A lysine that follows two acidic residues in a loop is the most distinctive feature of this site on an S1 RNA-binding domain-containing protein from Bacillales. The binder is an antibody Fv, numbered sequentially along each chain. All structures and binding effects here are computed predictions, not experimental observations.

Target: MNDIKEGDKVTGEVQQVEDKQVVVHINGGKFNGIIPISQLSTHHIESPSEVVKVGDEVEAYVTKIEFDEENDSGAYILSK

Starting design: VH: EVQLVQSGAEVKKPGASVKVSCKASGYTFTFFFIYWVRQAPGQGLEWIGEIDAGNGRTNFNEKFKSRATLTVDTSTSTAYLELSSLRSEDTAVYYCARDVLRLYWGQGTLVTVSS VL: DIQMTQSPSSLSASVGDRVTITCKASQNIRNFLAWFQQKPGKAPKGLIRSATTLLSGVPSRFSGSGSGTDFTLTISSLQPEDFATYYCQQYNSSPWTFGQGTKVEIK

The predicted pose of the binder on its target:
Amino acid sequence: MNDIKEGDKVTGEVQQVEDKQVVVHINGGKFNGIIPISQLSTHHIESPSEVVKVGDEVEAYVTKIEFDEENDSGAYILSK
Amino acid sequence: EVQLVQSGAEVKKPGASVKVSCKASGYTFTFFFIYWVRQAPGQGLEWIGEIDAGNGRTNFNEKFKSRATLTVDTSTSTAYLELSSLRSEDTAVYYCARDVLRLYWGQGTLVTVSS
Amino acid sequence: DIQMTQSPSSLSASVGDRVTITCKASQNIRNFLAWFQQKPGKAPKGLIRSATTLLSGVPSRFSGSGSGTDFTLTISSLQPEDFATYYCQQYNSSPWTFGQGTKVEIK
């Protein structure tokens, strides 16, 4: 069931912490989630590693689904 | 569909300034950094700097810091690079990109600086 | 500044060949390494981030490996659309610097 849509609250696990984003495995999702650094915290942070680490459970909202039809690939753009 | 569309080619004299625009669509502009690079004819790529579209914070290659200005207009989802005190070695194609994944790039803007 | 040195500067290959491009950093950059493809007259296109992670929409014949100072981009079976120039970029330390490029030409 890949019924995840914009506005949904989703849960998952931090898979990778990068310089300007966090990659999340989304429970029940067809694609990975991406949390941009701007969407990780209500206060300013210089790095995502200040607030999350690999393996953390996260809860976030889907703000946009970016889909690439050519390769049947995509990402959920998330906000905490 | 995510798109970045840049302003047209420019011809400038040494000492002038140029302002290149980069209009974004298809995503939430304020969530991401905009990344600026340039490429001189027949040469590789050179990073100029970046700007957080949500709050205007910037990070620059020190080489450009005294001459480059990065700004955004969130009401039009547009980023700008202004480069002043132009020299002939500033002749290049200037690109914007959405920083996350560096997957989405503008089409480039040729700036030619000649006497 | 961290120098990024690519090898080779150019190569000729046939469709179906396995192509290997290397990138060497002058300092440890951990895994903060990206690969880009650029065709003549076009903007660069991202392929790989974090040394090994394929970007969305990039064909699985592309793969990246390495960490620290030595990195490799591999195209397992070259396709006609893969004839292009390839660049690595480090984003470990400012200024973020690119390799000089590797041109992949048809044999």

The first mutant combines heavy-chain Glu50Asp and Leu101Phe with light-chain Ser56Arg. The original residues respectively form a salt bridge with target Lys20, graze Gln21 and hydrogen-bond to Ser73. The modelled interaction gets much weaker. No reliable pose emerges, and no single replacement can be blamed.

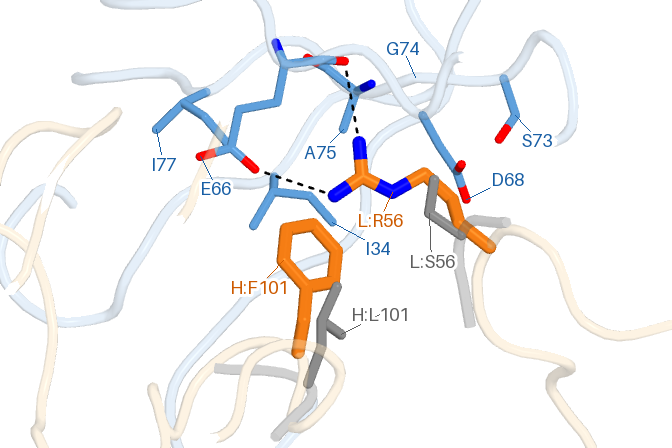
Light-chain Ser56Arg and heavy-chain Leu101Phe near target Ile34 and Ser73, with old side chains gray, new ones orange and target residues blue. Here and below, any dashes link polar atoms that lie close in one sampled model; the text counts only contacts that most of the models share.

Heavy-chain Phe31Asp replaces a residue that packs against target Gln39 and Thr63 and shares a backbone hydrogen bond with Ser38. The result is a large predicted loss. The pose becomes uncertain, perhaps because a small charged group cannot cover this surface as a ring does.

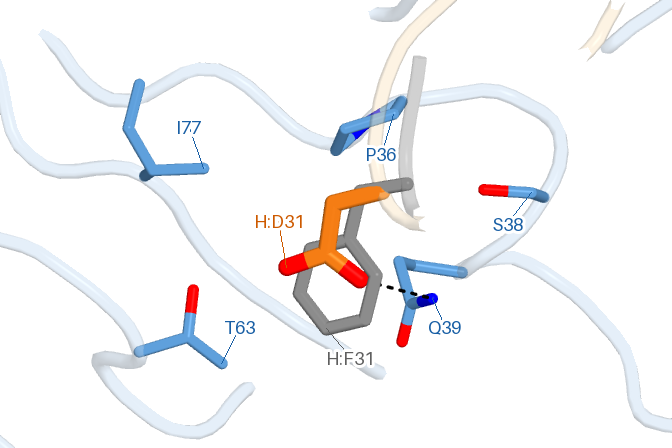
Heavy-chain Phe31Asp near target Ser38, Gln39 and Thr63.

Heavy-chain Val100Ser alters a CDR-H3 residue that only brushes target Lys20, Gln21 and Ile34. It is predicted to be beneficial and becomes the running best. The serine hydrogen-bonds to target Gln21, suggesting that a small polar residue suits this spot.

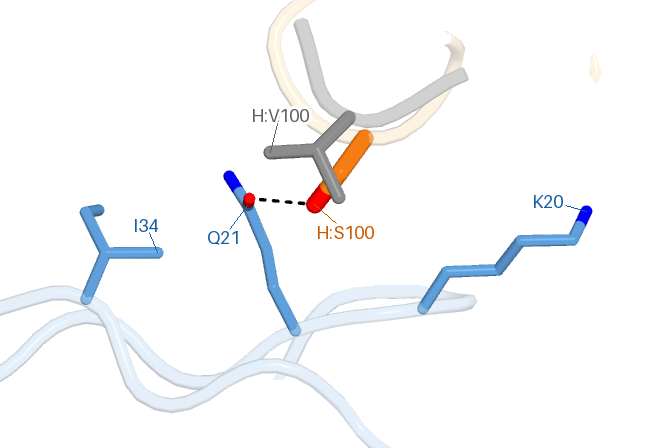
Heavy-chain Val100Ser beside target Lys20, Gln21 and Ile34.

On this background, heavy-chain Phe31Gln removes the ring resting on target Pro36, Gln39 and Thr63. The mutant is far inferior by the score. It cannot be placed confidently, and since glutamine is uncharged, lost packing is the likelier problem at this position.

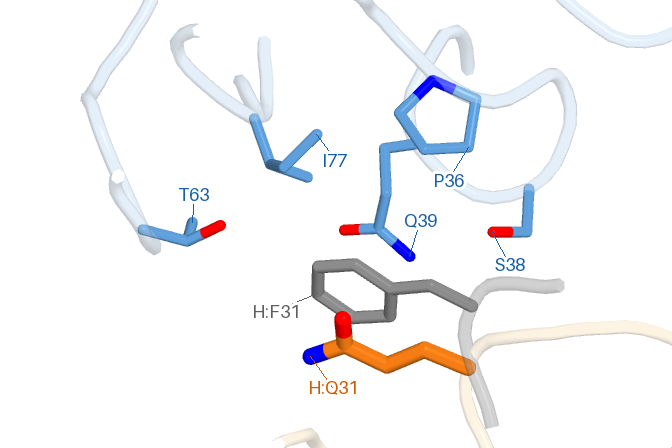
Heavy-chain Phe31Gln, laid onto the earlier pose, near target Pro36, Gln39 and Thr63.

Heavy-chain Gly26Ala and Tyr27Thr change CDR-H1 residues that graze target Lys64 and Glu66, respectively. The modelled interaction gets stronger, and both are carried forward. The new residues also touch only lightly, but heavy-chain Phe31 reaches target Ile77 and heavy-chain Ser100 gains a backbone hydrogen bond with target Gln21. A subtle reseating may outweigh contacts lost with target His44, Glu46 and Ser73.

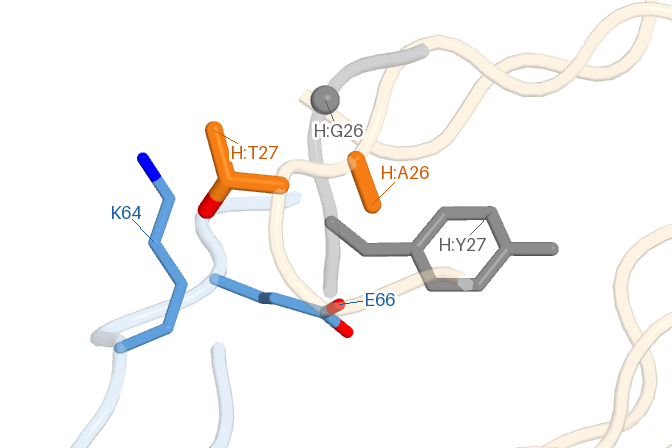
Heavy-chain Gly26Ala and Tyr27Thr near target Lys64 and Glu66.

Light-chain Tyr91Asn replaces a ring lying against target Glu18. It is predicted to be deleterious. Asparagine merely skims target Asp19, and contacts gained elsewhere apparently fail to make up for the ring.

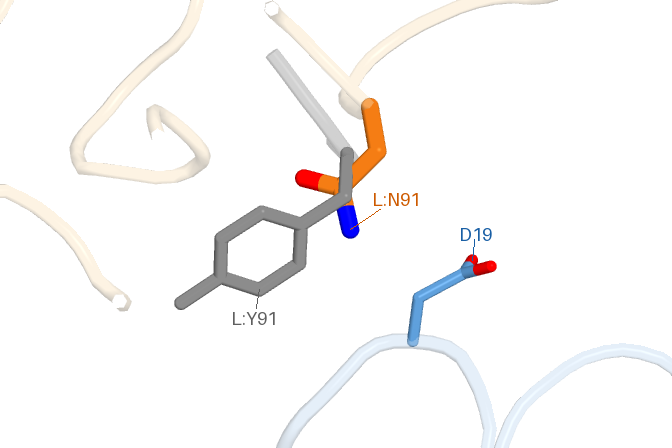
Light-chain Tyr91Asn near target Asp19, with the old binder laid onto the new pose.

Heavy-chain Phe31Tyr comes with light-chain Ser94Arg. The phenylalanine covers target Pro36, Gln39, Thr63 and Ile77, while the serine lightly touches Asp19 and Lys20. A large predicted loss follows, with no dependable pose. The added hydroxyl, the bulky arginine or both could be responsible.

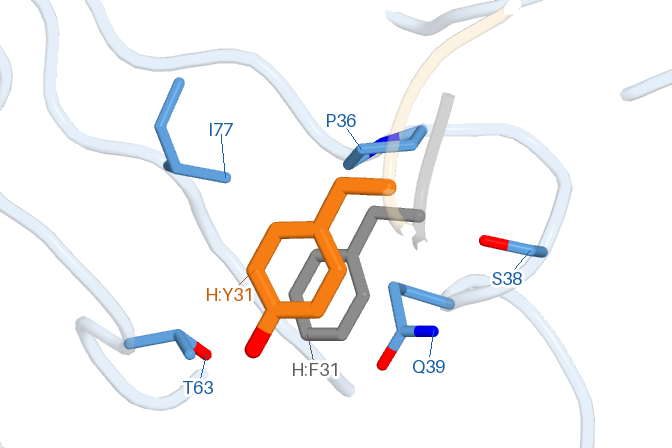
Heavy-chain Phe31Tyr, laid onto the earlier pose, near target Pro36, Thr63 and Ile77.

Heavy-chain Leu101Asp changes a side chain nestled among target Val23, Asn32, Ile34 and Ala75. The modelled interaction gets weaker. Aspartate only brushes target Gln21 and Ile34, probably because a carboxylate is costly to bury on a mostly nonpolar patch.

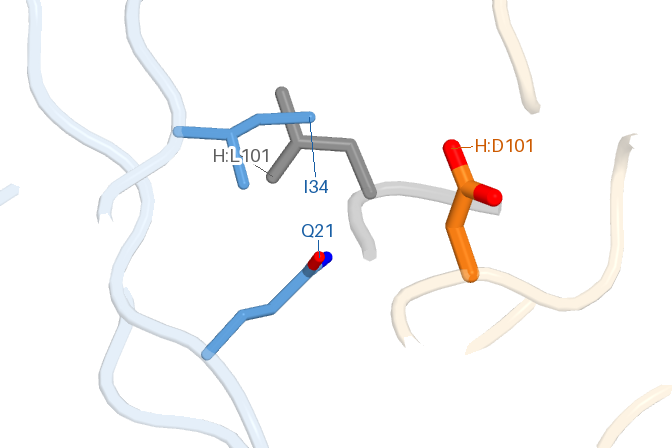
Heavy-chain Leu101Asp near target Gln21 and Ile34, with the old binder laid onto the new pose.

Heavy-chain Thr30Phe, Phe32His and Ser100Gly are tested together. The threonine grazes target Ser38, the phenylalanine covers Ile34, Pro36 and Ile77, and the serine bonds to Gln21. By the score, this mutant is far inferior. Glycine keeps the backbone bond, the new phenylalanine finds no steady partner, and histidine retains only target Pro36. Reduced hydrophobic packing plausibly contributes.

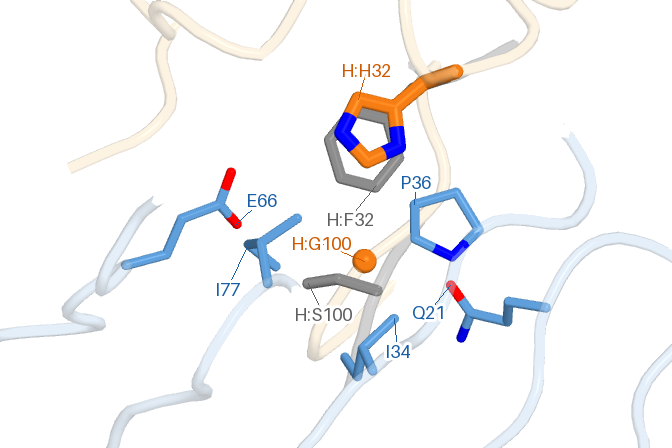
Heavy-chain Phe32His and Ser100Gly near target Gln21, Ile34, Pro36 and Ile77.

Heavy-chain Ala26Lys lengthens a residue in faint contact with target Glu66. The outcome is a predicted loss, although heavy-chain Thr27 gains a hydrogen bond to that glutamate. The lysine only skims target Lys64 and Glu66, so the contacts offer no clear explanation.

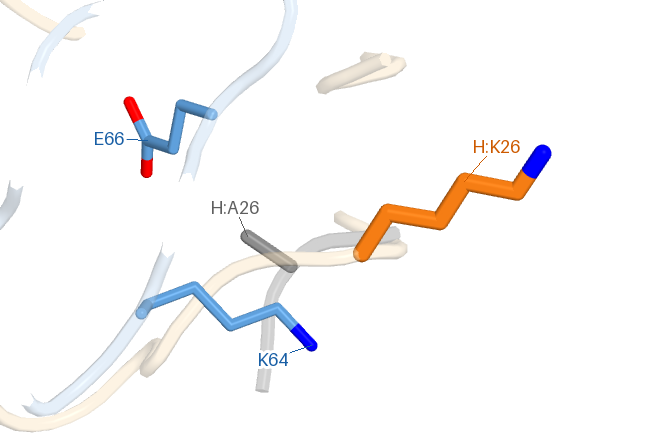
Heavy-chain Ala26Lys beside target Lys64 and Glu66.

Heavy-chain Ser100Asp and Arg102Lys accompany light-chain Ser56Gly. The old residues respectively bond to target Gln21, form a salt bridge with Asp68, and graze Asn71 and Ser73. The set is predicted to be strongly deleterious. Aspartate keeps the backbone bond but sits near target Glu66, lysine makes no steady contact, and heavy-chain Leu101 loses some packing. Charge repulsion and the missing bridge may both matter.

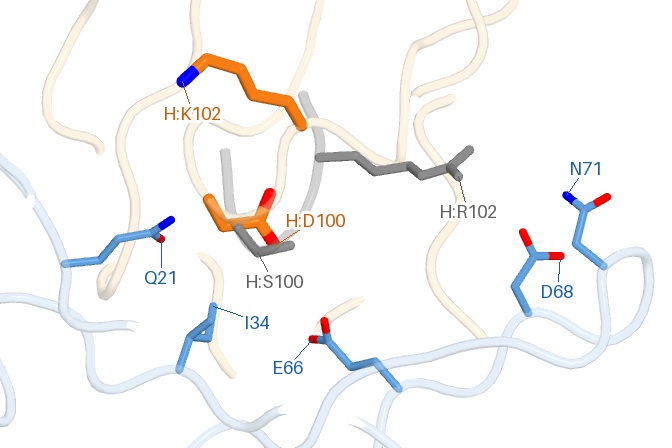
Heavy-chain Ser100Asp and Arg102Lys near target Gln21, Glu66 and Asp68.

Heavy-chain Asp99Glu extends an acid lying near the like-charged target Glu18. It is predicted to be neutral, and the running best stands. Glutamate adds packing against target Gln21 and heavy-chain Tyr104 engages target Asp68, but the like charges remain close.

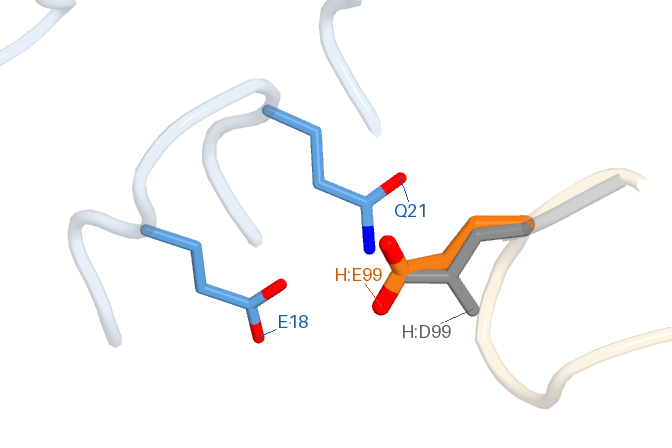
Heavy-chain Asp99Glu near target Glu18 and Gln21.

Heavy-chain Asp99Glu is next combined with heavy-chain Ala26Gly and light-chain Phe32Leu. Beforehand, the aspartate lies near target Glu18, the alanine grazes Glu66 and the phenylalanine rests on Gln16. This brings a predicted gain, and all three enter the running best. Leucine packs against both target Gln16 and Glu18, light-chain Asn31 replaces light-chain Ser50 as a hydrogen-bond partner of Gln16, and heavy-chain Thr27 bonds to target Glu66. Because Asp99Glu alone is neutral, the benefit probably involves the leucine or the restored glycine, though neither is isolated.

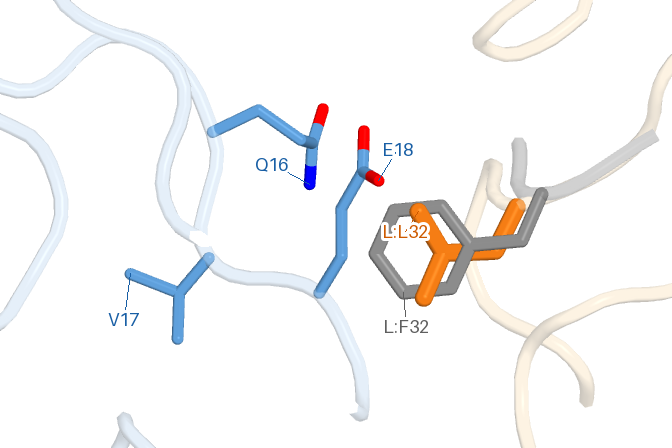
Light-chain Phe32Leu beside target Gln16, Val17 and Glu18.

Light-chain Ser94Trp enlarges a residue just touching target Asp19 and Lys20. The modelled interaction gets far weaker. Tryptophan finds no stable contact, the pose shifts, and heavy-chain Phe32 and Leu101 lose packing. Bulk here may disturb the docking, which would also fit the earlier arginine mutant.

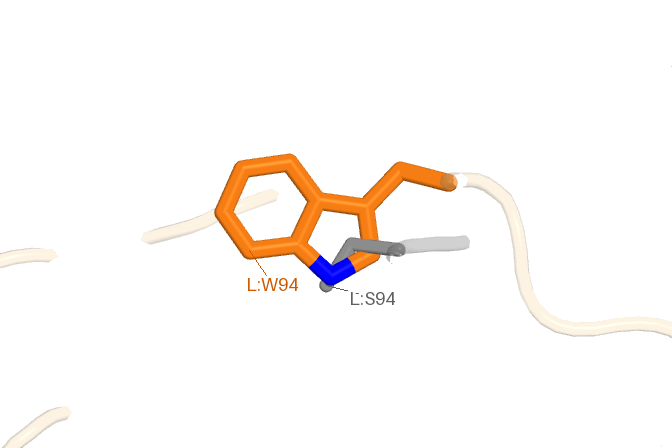
Light-chain Ser94Trp, with the old binder laid onto the new pose and no target residue close enough to draw.

Heavy-chain Arg57Trp and Arg98Ser remove one arginine that grazes target Glu46 and another that forms a salt bridge with Glu66. The predicted loss is large. Neither new residue holds a contact, and heavy-chain Phe32 and Leu101 again lose partners. The bridge may help seat these hydrophobic residues, but its effect is not separated from the tryptophan's.

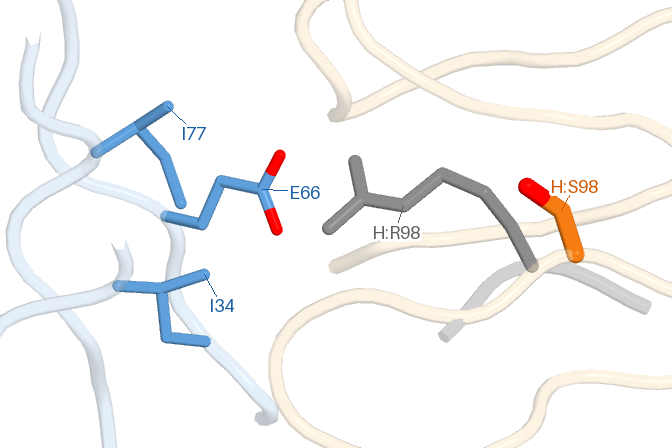
Heavy-chain Arg98Ser near target Ile34, Glu66 and Ile77.

Heavy-chain Phe31Asp recurs, now with the ring spanning target Pro36, Gln39, Thr63 and Ile77. The mutant is inferior by the score. Aspartate keeps target Pro36, Ser38 and Gln39, even adding a hydrogen bond to the last, but loses Thr63 and Ile77. The ring's nonpolar reach appears to be worth more.

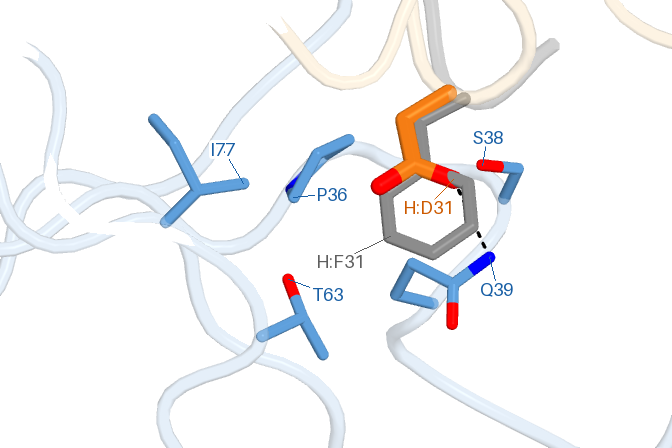
Heavy-chain Phe31Asp among target Pro36, Gln39, Thr63 and Ile77.

Heavy-chain Tyr35Thr and Arg102Gly shorten a tyrosine that brushes target Lys20 and an arginine that pairs with Asp68 and leans on Asn71. Together they are predicted to be deleterious. Neither new residue contacts the target steadily, and the lost salt bridge is a likely contributor.

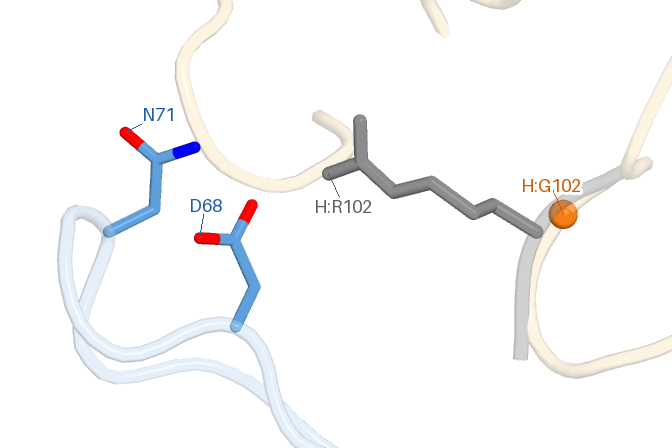
Heavy-chain Arg102Gly near target Asp68 and Asn71.

Heavy-chain Arg57Lys, Ser100Ala and Arg102Lys alter residues that respectively graze target Glu46, bond to Gln21, and engage Asp68 and Asn71. The modelled interaction gets weaker. The lysines form salt bridges with target Glu46, Asp68 and Glu70, and alanine keeps the backbone bond, but heavy-chain Phe32 leaves target Ile34. Extra surface ion pairs may not repay lost packing.

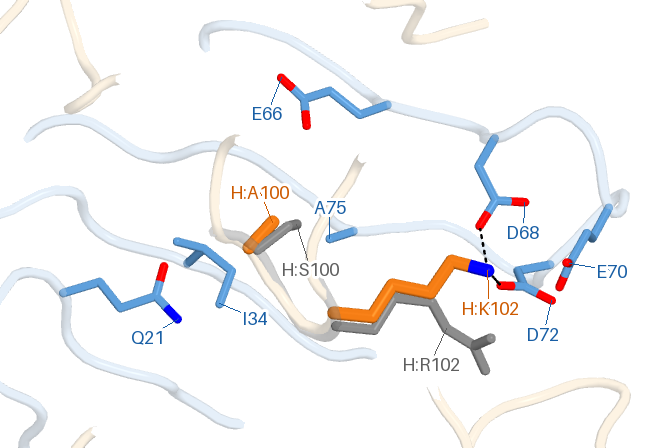
Heavy-chain Ser100Ala and Arg102Lys near target Gln21, Asp68 and Glu70.

The overall best design carries heavy-chain Tyr27Thr, Asp99Glu and Val100Ser with light-chain Phe32Leu. It is far superior to the start by the score, and its interface is predicted with confidence.

Final design: VH: EVQLVQSGAEVKKPGASVKVSCKASGTTFTFFFIYWVRQAPGQGLEWIGEIDAGNGRTNFNEKFKSRATLTVDTSTSTAYLELSSLRSEDTAVYYCARESLRLYWGQGTLVTVSS VL: DIQMTQSPSSLSASVGDRVTITCKASQNIRNLLAWFQQKPGKAPKGLIRSATTLLSGVPSRFSGSGSGTDFTLTISSLQPEDFATYYCQQYNSSPWTFGQGTKVEIK

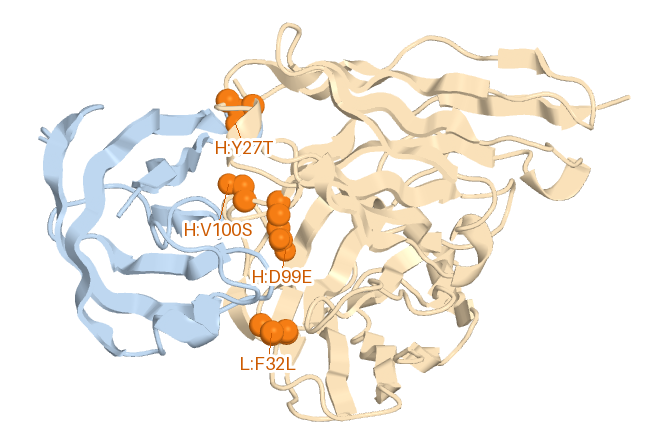
The final complex, with the target pale blue, the binder pale orange and side chains that differ from the start as orange spheres.

The predictions favor a hydrophobic center, with heavy-chain Phe31 and Phe32 over target Pro36 and Ile77, and heavy-chain Leu101 against target Val23, Ile34 and Ala75. Beside it, they prefer a small, uncharged serine at heavy-chain position 100, bonded to target Gln21. Complementary charges surround this center: heavy-chain Arg98, Arg102 and Glu50 pair with target Glu66, Asp68 and Lys20, although their support comes only from combined replacements. Target Glu18 takes packing from light-chain Leu32 and Tyr91 and a salt bridge from light-chain Arg49.

The predictions disfavor polar substitutes for the central hydrophobic residues, bulk at light-chain position 94, lysine at heavy-chain position 26 and probably an acid close to target Glu66. Added hydrogen bonds or salt bridges are not enough to give a predicted gain in mutants that also surrender central packing.